# Editing an antibody Fv against ferrous iron transport protein A

The target was ferrous iron transport protein A from Pseudomonadota, a small protein associated with bacterial iron uptake.

Target sequence: MTAPSRPTFPLSLAEEGATVRVIAIRGGSAFVLRVAELGINVGCELAVRQREGGGLVVARGAARFALGAGMAQRILVAAEGAADESSQRSKQS

Starting Fv, comprising heavy chain (HC) and light chain (LC) variable domains: VH: EVQLVESGGGLVQPGGSLRLSCAASGFTFSSYRMNWVRQAPGKGLEWVSWISSSGSSTYYADSVKGRFTISRDNAKNSLSLQMNSLRDEDTAVYYCARFTIGESGIGLDVWGQGTTVTVSS VL: DIQMTQSPSSVSASVGDRVTITCRASQGIDKFLAWYQQKPGKAPKFLIYAASNLASGVPSRFSGSGSGTDFTLTISSLQPEDFATYYCLQVLTDLGTFGGGTKVEIK

The two are predicted to dock like this:
């Protein structure tokens, strides 16, 4: 018996309007610290606001950040949706 | 049932233009990133372009950047590829494909049957 | 650009054989690799995603493994319908890259 699971994917693949949760951050300690200085840590929820030239503008709560493509590729996320709606949400793509 | 149907292929001379279309049905088109992938005769697959679900972001392979323009009309469930300044190396079958991120996978999960573009003198 | 190198370019095999196909990325791509099956005159079919997960409807004789740069597709017991060309695809970067393909032919 196999239960459905939410896949982990690079933040750079997220669509505008998606809400995601950070699962892992790929990189050395200097990169992890730089991302943490933005308040982005494992478990953090981000909302994707818009895409800009390979990068993203994300929101963490009220704060907004522009993330370059290289940073977005190294932040691994999963879709954050209501678990009771996992099969029928517009974010199931 | 989920379907993608390409059209608009044909024979064109180098330097010419062609517009491909892809009609989508059986799914919420506006929720998915859409893509063009091509395959030259006897060759492998090349991801040519994609457009975000809203149409606000696009991406192109270097081989077509500046010559091809991807667009979508979410009201008509339609994807398009405007191809200008065509070259011999653009000869290929062009596939429309849907990109998914979800319980069913991460990747190009649904493909059309393709439309053939031949660029020849 | 991340380049994907598949090997072998072709393999001849008999029904019942175990077939292994490899794909190497020029840079680490974690597990963000998909496999596709393509039969002549047809569009590619989604086979495996995230290196090791079977797409819907794919028989359990197919399996994928690997992470980082080295990936393998295995067909445990080749069936007549498995004679096709197989492609890997990296989906880490904004525009993904296909491998050159591996043709599995009847011996």
């Amino acid at each position: 018996m196999t239960a459905p699971s939410r896949p982990t994917f690079p933040l750079s693949l997220a669509e505008e309007g998606a809400t995601v949760r950070v699962i892992a951050i790929r990189g050395g300690s200097a990169f992890v610290l730089r991302v943490a200085e933005l308040g982005i840590n494992v478990g953090c929820e981000l909302a994707v606001r818009q895409r800009e030239g390979g990068g993203l503008v994300v929101a963490r709560g009220a704060a907004r950040f522009a993330l370059g493509a290289g940073m977005a590729q190294r932040i691994l996320v999963a879709a954050e949706g209501a678990a009771d709606e996992s099969s029928q949400r517009s974010k199931q793509s | 049932e989920v379907q993608l149907v390409e059209s608009g292929g044909g024979l064109v001379q180098p330097g010419g233009s062609l517009r491909l279309s892809c009609a989508a049905s059986g799914f919420t088109f506006s929720s998915y990133r859409m893509n063009w992938v091509r395959q030259a005769p006897g060759k492998g697959l090349e991801w040519v372009s994609w457009i975000s679900s809203s149409g606000s972001s696009t991406y192109y392979a270097d081989s077509v950047k500046g010559r091809f323009t991807i667009s979508r009309d979410n009201a008509k469930n339609s994807l398009s590829l405007q191809m200008n300044s065509l070259r011999d190396e653009d000869t290929a079958v062009y596939y429309c494909a849907r990109f998914t991120i979800g319980e069913s996978g991460i990747g190009l999960d649904v493909w059309g049957q393709g439309t053939t573009v031949t660029v020849s003198s | 650009d991340i380049q994907m190198t598949q090997s072998p370019s072709s393999v001849s095999a008999s029904v019942g054989d175990r077939v292994t196909i490899t794909c190497r990325a020029s840079q680490g791509i974690d597990k963000f690799l998909a496999w596709y099956q393509q039969k002549p005159g047809k569009a590619p079919k989604f086979l495996i995603y995230a290196a090791s997960n079977l797409a819907s409807g794919v028989p359990s004789r197919f399996s994928g493994s690997g992470s980082g740069t080295d990936f393998t597709l295995t067909i445990s017991s080749l069936q007549p319908e498995d004679f096709a060309t197989y492609y890997c695809l990296q989906v880490l970067t904004d525009l993904g890259t296909f491998g050159g393909g591996t043709k599995v032919e009847i011996k």

Numbering is sequential along each chain shown; binder residues carry an HC or LC label, and all others belong to the target. The site combined a nonpolar patch (Pro7, Phe9, Pro10, Leu13 and Leu76) with an acidic loop (Glu15 and Glu16) and the basic side chains of Arg26 and Arg51. All structures and effects on binding reported here were computed, not measured.

## 1. HC S52F and HC I101L

With respect to HC S52F and HC I101L, predicted binding was essentially unaffected, and the starting design remained the template, the best design so far. In CDR-H2, HC Ser52 had only grazed Glu15, whereas phenylalanine lay against Glu15 and Arg51. In CDR-H3, HC Leu101 kept isoleucine's contacts with Phe9 and Leu13. The pose shifted, breaking the HC Arg33 salt bridge to Glu15 and parting HC Ser57 from Arg51, so gains and losses may have cancelled.

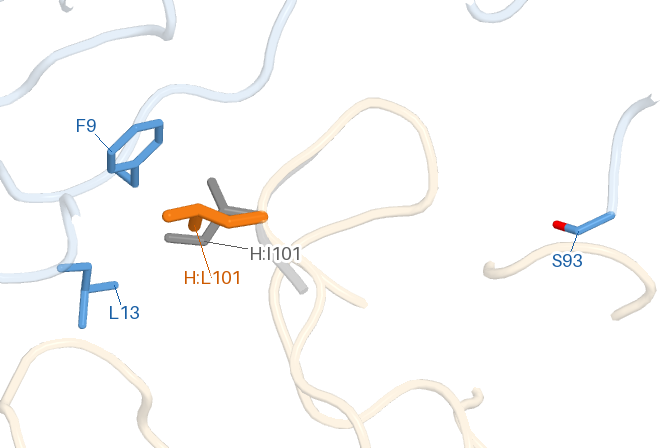
HC I101L near target Phe9 and Leu13, with the old side chain gray, the new one orange and target residues blue. Throughout, dashed lines are the polar contacts of just the one model drawn; only those that persist from model to model count as bonds in the text.

## 2. HC I101V

With HC I101V in place, the candidate was predicted to roughly match the template, which was retained. The shorter valine still reached Phe9 and Leu13, suggesting some latitude in aliphatic size. As the pose adjusted, HC Arg33 gained a hydrogen bond to the Ser12 backbone and HC Phe99 met Leu13, while LC Asp94 lost its salt bridge to Arg51.

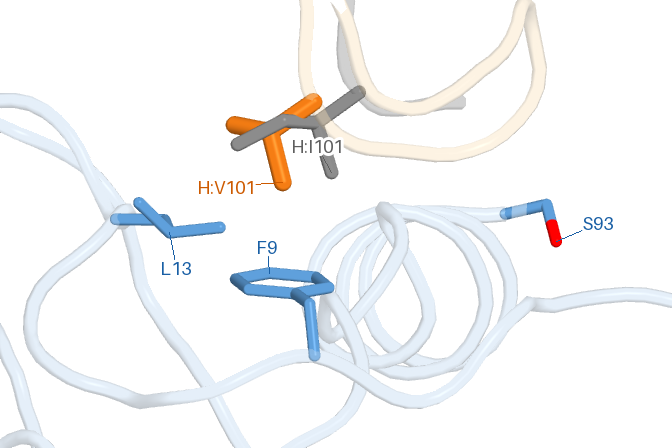
HC I101V beside target Phe9 and Leu13.

## 3. HC S57F

For the HC S57F candidate, computed affinity held about steady, and the edit was not kept. Serine at this CDR-H2 position already rested against Arg51, and phenylalanine did the same in a shifted pose. Although an aromatic ring can stack favorably with arginine, the added bulk found no new partner.

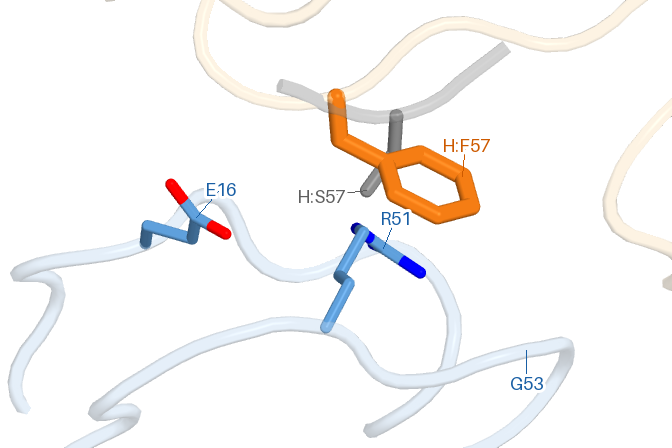
HC S57F with target Glu16, Arg51 and Gly53.

## 4. HC R33N

Modelling indicated that HC R33N greatly weakened the interface, and the template stood. HC Arg33, in CDR-H1, had formed a salt bridge with Glu15 despite lying near the like charge of Arg51. The candidate could not be placed reliably on the target. Asparagine is shorter and neutral, so losing the charge pair probably cost more than any relief of repulsion returned.

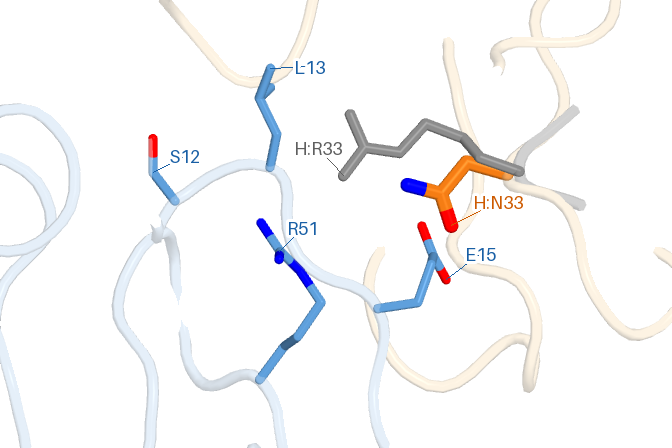
HC R33N laid onto the template's pose, with target Ser12, Leu13, Glu15 and Arg51.

## 5. LC F32M

The LC F32M edit was predicted to underperform the template and was dropped. In CDR-L1, the ring of LC Phe32 had nestled against Phe9, Pro10 and Leu76. Methionine yielded no dependable pose, leaving its contacts unknown. A flexible chain, although hydrophobic, may have been a poor substitute for a broad, rigid ring on this patch.

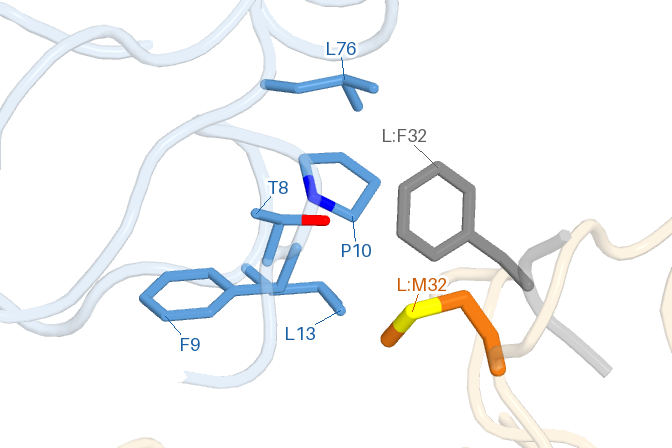
LC F32M among target Thr8, Phe9, Pro10, Leu13 and Leu76.

## 6. HC G102S

In the case of HC G102S, predicted binding improved, and the candidate became the template. Glycine and serine alike only brushed Pro7 from CDR-H3, but the pose moved and brought HC Phe99 against Leu13. Serine may have altered the loop's preferred shape. The contacts did not fully explain the gain, since the same Leu13 contact had appeared in candidate 2 without net benefit.

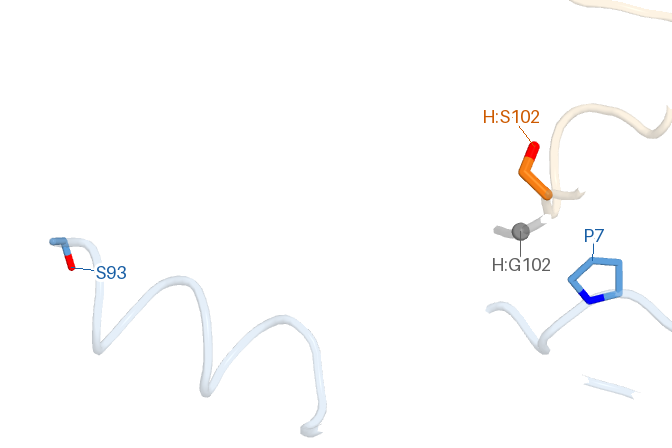
HC G102S with target Pro7 and Ser93.

## 7. HC F99V

Carrying HC F99V, the binder was predicted to fall far below the template, so the edit was discarded. HC Phe99 in CDR-H3 had leaned on the helical residue Leu13, and with valine the binding arrangement became uncertain. The small, branched side chain may have lacked the volume to reach Leu13 or to support the surrounding loop.

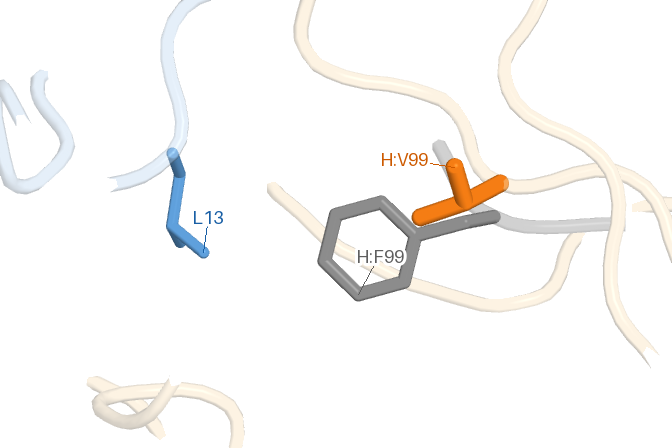
HC F99V beside target Leu13.

## 8. LC L92D and LC D94Y

For the candidate combining LC L92D and LC D94Y in CDR-L3, modelled affinity declined sharply, and neither edit was kept. LC Leu92 had contacted Pro10 and Gln73 and made a backbone hydrogen bond to Ser12. Aspartate lost the Pro10 and Ser12 interactions, instead pairing with Arg26 and hydrogen bonding to Gln73. LC Tyr94 exchanged the Arg51 salt bridge for contact with Ser12, Arg51, Gly54 and Ala69, plus a hydrogen bond to the Gly54 backbone. Replacing nonpolar cover on Pro10 with a charge may have outweighed these additions, but the edits were not tested separately.

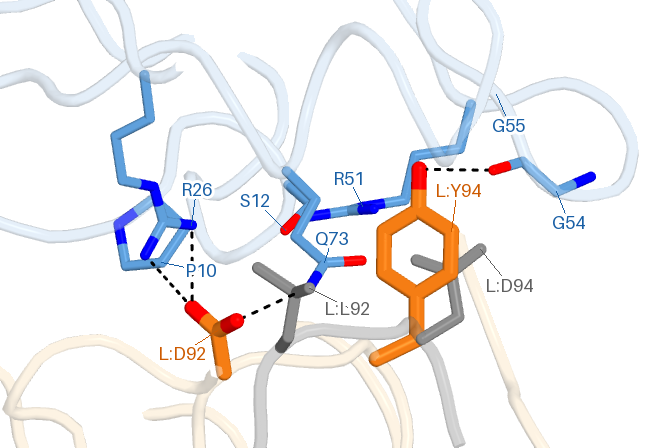
LC L92D and LC D94Y with target Pro10, Ser12, Arg26, Arg51, Gly54 and Gln73.

## 9. LC D30I

According to the model, LC D30I strengthened the interface, and it joined HC G102S in the template. LC Asp30 in CDR-L1 had formed a salt bridge with Arg26, whereas isoleucine lay alongside that residue. Exposed salt bridges often contribute little because both partners must shed water, and nonpolar contact with the long arginine side chain was plausibly worth more here.

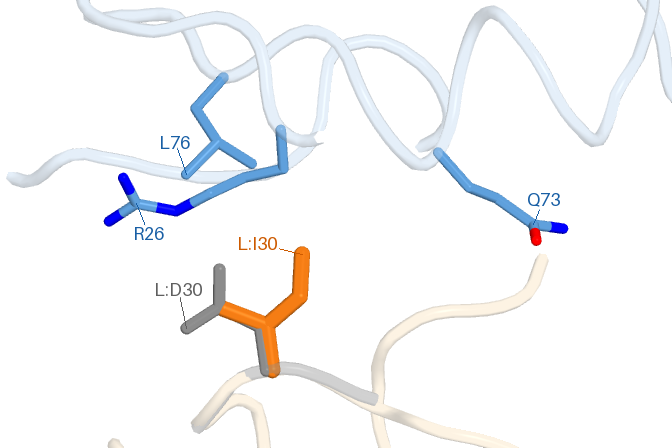
LC D30I near target Arg26, Gln73 and Leu76.

## 10. LC I30Q

Set against the new template, LC I30Q was predicted to bind less well, and isoleucine stayed. Glutamine gave up the contact with Arg26 and hydrogen bonded to the Gln73 backbone instead. Together with the aspartate result, this suggested that hydrophobic surface served the position better than a polar interaction.

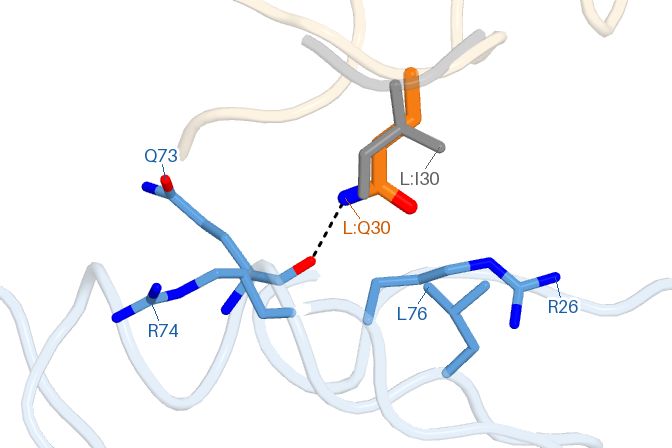
LC I30Q with target Arg26, Gln73, Arg74 and Leu76.

## 11. HC F99L and HC I101L

As for HC F99L with HC I101L, predicted binding suffered, and the template was unchanged. Within CDR-H3, HC Leu99 failed to sustain the ring's contact with Leu13, while HC Leu101 still met Phe9 and Leu13. HC F99L was the likelier cause, given the earlier valine result at that position, although this pairing did not isolate it.

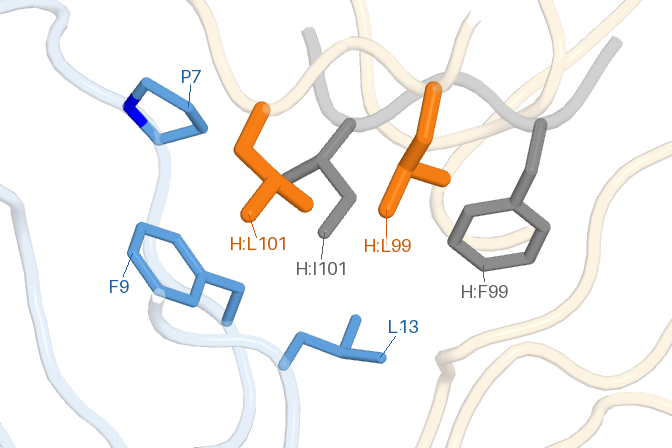
HC F99L and HC I101L near target Pro7, Phe9 and Leu13.

## 12. LC V91S

With LC V91S in place, the binder was expected to trail the template by a wide margin, and the edit was rejected. LC Val91 in CDR-L3 had scarcely reached Leu13, and serine made only glancing contact with Pro10 and Leu13. These contacts did not explain so large a loss. A nonpolar side chain may have been needed to brace the neighboring binder loops.

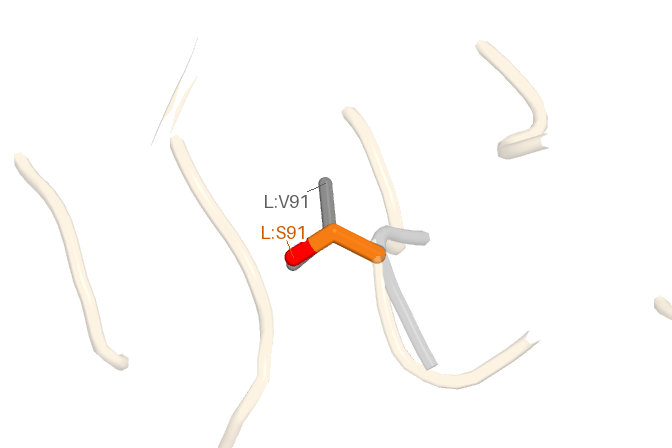
LC V91S, with no target residue near enough to be drawn.

## 13. LC F32A

For the LC F32A candidate, computed affinity fell steeply, and phenylalanine was retained. In the template, this CDR-L1 ring spanned Thr8, Phe9, Pro10 and Leu76. Trimming it to a methyl group left no trustworthy pose. As with methionine, the result was consistent with the ring anchoring the Fv on the nonpolar patch.

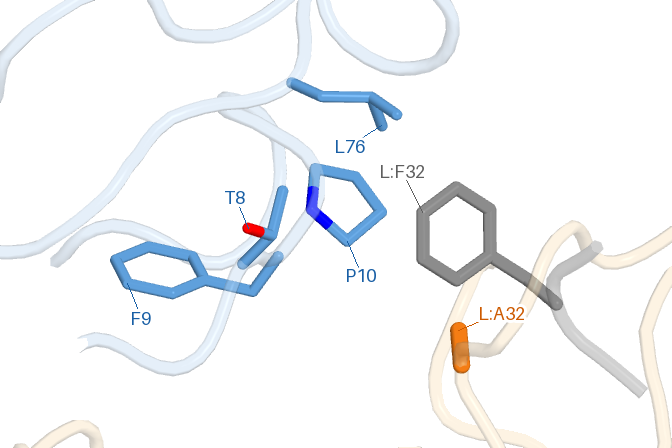
LC F32A facing target Thr8, Phe9, Pro10 and Leu76.

## 14. HC S52I and LC D94E

Modelling indicated that HC S52I with LC D94E weakened the interface, and both were set aside. HC Ile52 pressed against Glu15 and Glu16, where serine had only skimmed Glu15. LC Glu94 preserved the Arg51 salt bridge and also reached Gly54. A hydrophobic group beside the acidic loop might have hindered its hydration, but the contacts showed no clear defect, and neither edit could be blamed alone.

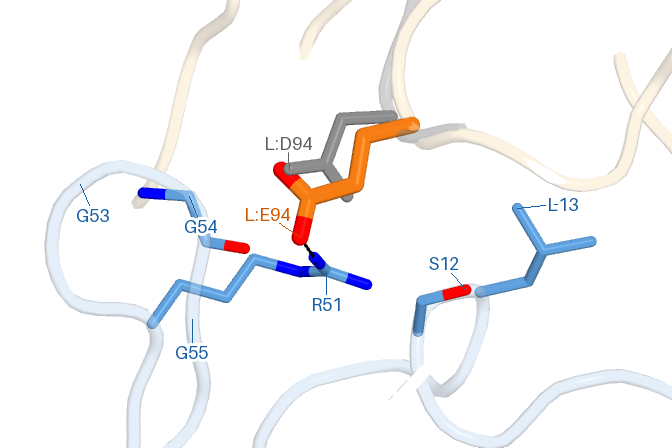
LC D94E with target Ser12, Leu13, Arg51 and Gly53 to Gly55.

## 15. LC V91L and LC D94A

The combination of LC V91L and LC D94A was predicted to outperform the template, and both CDR-L3 edits were carried forward. LC Leu91 remained peripheral, lightly touching Pro10 as well as Leu13. LC Ala94 surrendered the Arg51 salt bridge and only brushed Ser12, Arg51 and Gly54. Elsewhere, HC Tyr59 gained contact with Gly53, while HC Ser57 lost a hydrogen bond to Glu16 and HC Ile101 drew away from Leu13. Better filling between binder loops or a lower cost of shedding water could have contributed, but the contacts did not settle the cause, and neither edit was isolated.

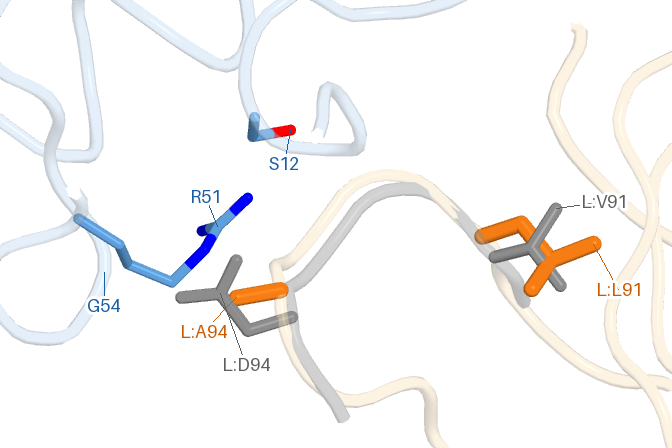
LC V91L and LC D94A with target Ser12, Arg51 and Gly54.

## 16. HC S52K and HC I101W

With respect to HC S52K and HC I101W, predicted binding suffered severely, and the template was kept. HC Ser52 had by now settled against Glu15, and HC Ile101 against Phe9, but the candidate adopted no reliable pose. Although lysine could in principle complement the acidic loop, both replacements were much larger, and either might have crowded the interface.

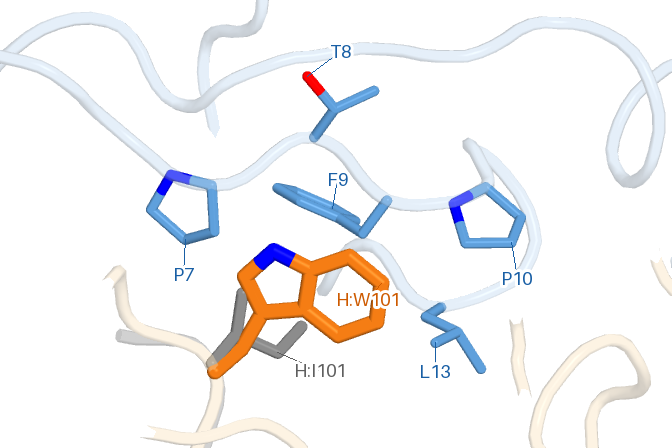
HC I101W laid onto the template's pose, with target Pro7 to Pro10 and Leu13.

## 17. LC F32M

With LC F32M introduced into the current template, the binder was predicted to perform far worse, and the edit was again dropped. Methionine kept contact with Pro10 but lost Thr8, Phe9 and Leu76. HC Ser57 regained its Glu16 hydrogen bond and Arg51 contact, and HC Ile101 returned to Leu13, yet these apparently could not replace the coverage of the aromatic ring.

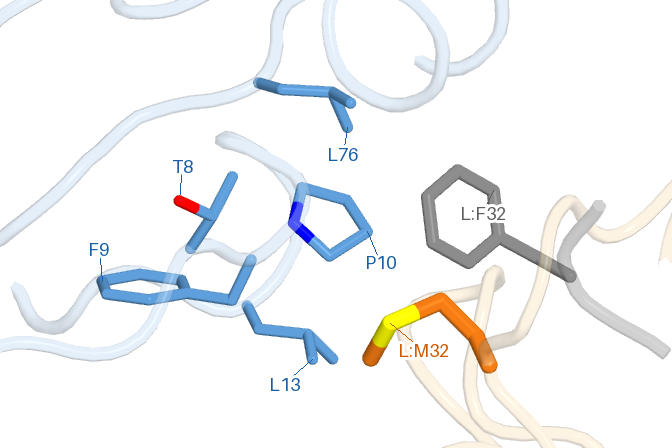
LC F32M beside target Thr8, Phe9, Pro10, Leu13 and Leu76.

## 18. HC S102G

For the HC S102G reversion, modelled affinity was about unchanged, and the template kept its serine. Both residues made only marginal contact with Pro7. The benefit seen in candidate 6 therefore seemed to depend on context, and the intervening LC edits may have made it redundant.

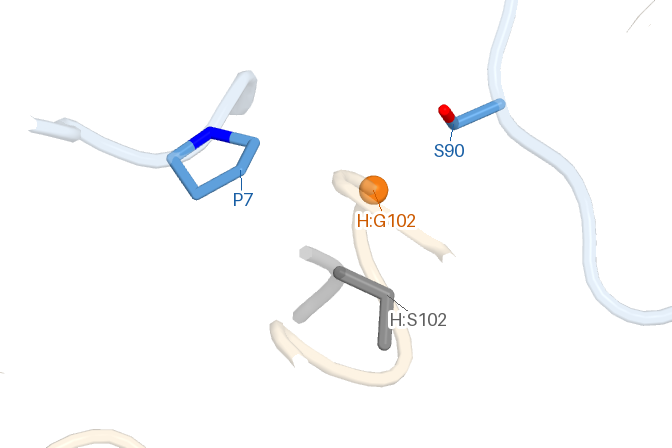
HC S102G with target Pro7 and Ser90.

## The resulting design and the preferences of the site

The best design was candidate 15, carrying HC G102S, LC D30I, LC V91L and LC D94A. It was predicted to bind far better than the starting Fv, and its interface was modelled with confidence.

Final sequence: VH: EVQLVESGGGLVQPGGSLRLSCAASGFTFSSYRMNWVRQAPGKGLEWVSWISSSGSSTYYADSVKGRFTISRDNAKNSLSLQMNSLRDEDTAVYYCARFTISESGIGLDVWGQGTTVTVSS VL: DIQMTQSPSSVSASVGDRVTITCRASQGIIKFLAWYQQKPGKAPKFLIYAASNLASGVPSRFSGSGSGTDFTLTISSLQPEDFATYYCLQLLTALGTFGGGTKVEIK

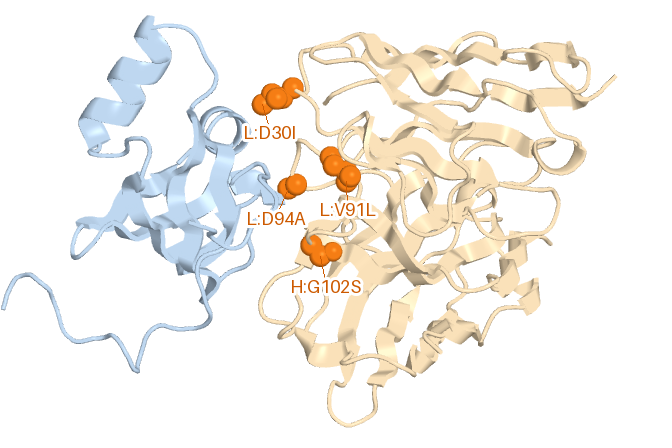
The whole final complex, with the target pale blue, the binder pale orange and side chains that differ from the start as orange spheres.

The predictions favored a hydrophobic center built on aromatic LC Phe32, which covered Thr8, Phe9, Pro10 and Leu76. Around it, LC Ile30 lay against Arg26 and Leu76, LC Leu92 against Pro10 and Gln73, and HC Ile106 against Pro7, while a medium aliphatic residue at HC position 101 suited Phe9. They also favored HC Phe99 and a nonpolar LC residue 91, possibly as loop supports, since neither was a prominent contact in the final complex. At the acidic loop, the favored design paired HC Arg33 with Glu15 and used HC Ser53 and HC Ser56 to hydrogen bond to Glu15 and Glu16, respectively.

The predictions argued against replacing either phenylalanine with a nonaromatic residue, removing the HC Arg33 charge, or placing polar side chains at LC positions 30 and 91. A charge at LC position 92 and simultaneous enlargement of HC positions 52 and 101 were also disfavored, though only on the evidence of paired edits. Salt bridges to Arg26 and Arg51 appeared dispensable, and the strongest predicted binding came from covering the nonpolar patch while preserving the charge pair with Glu15.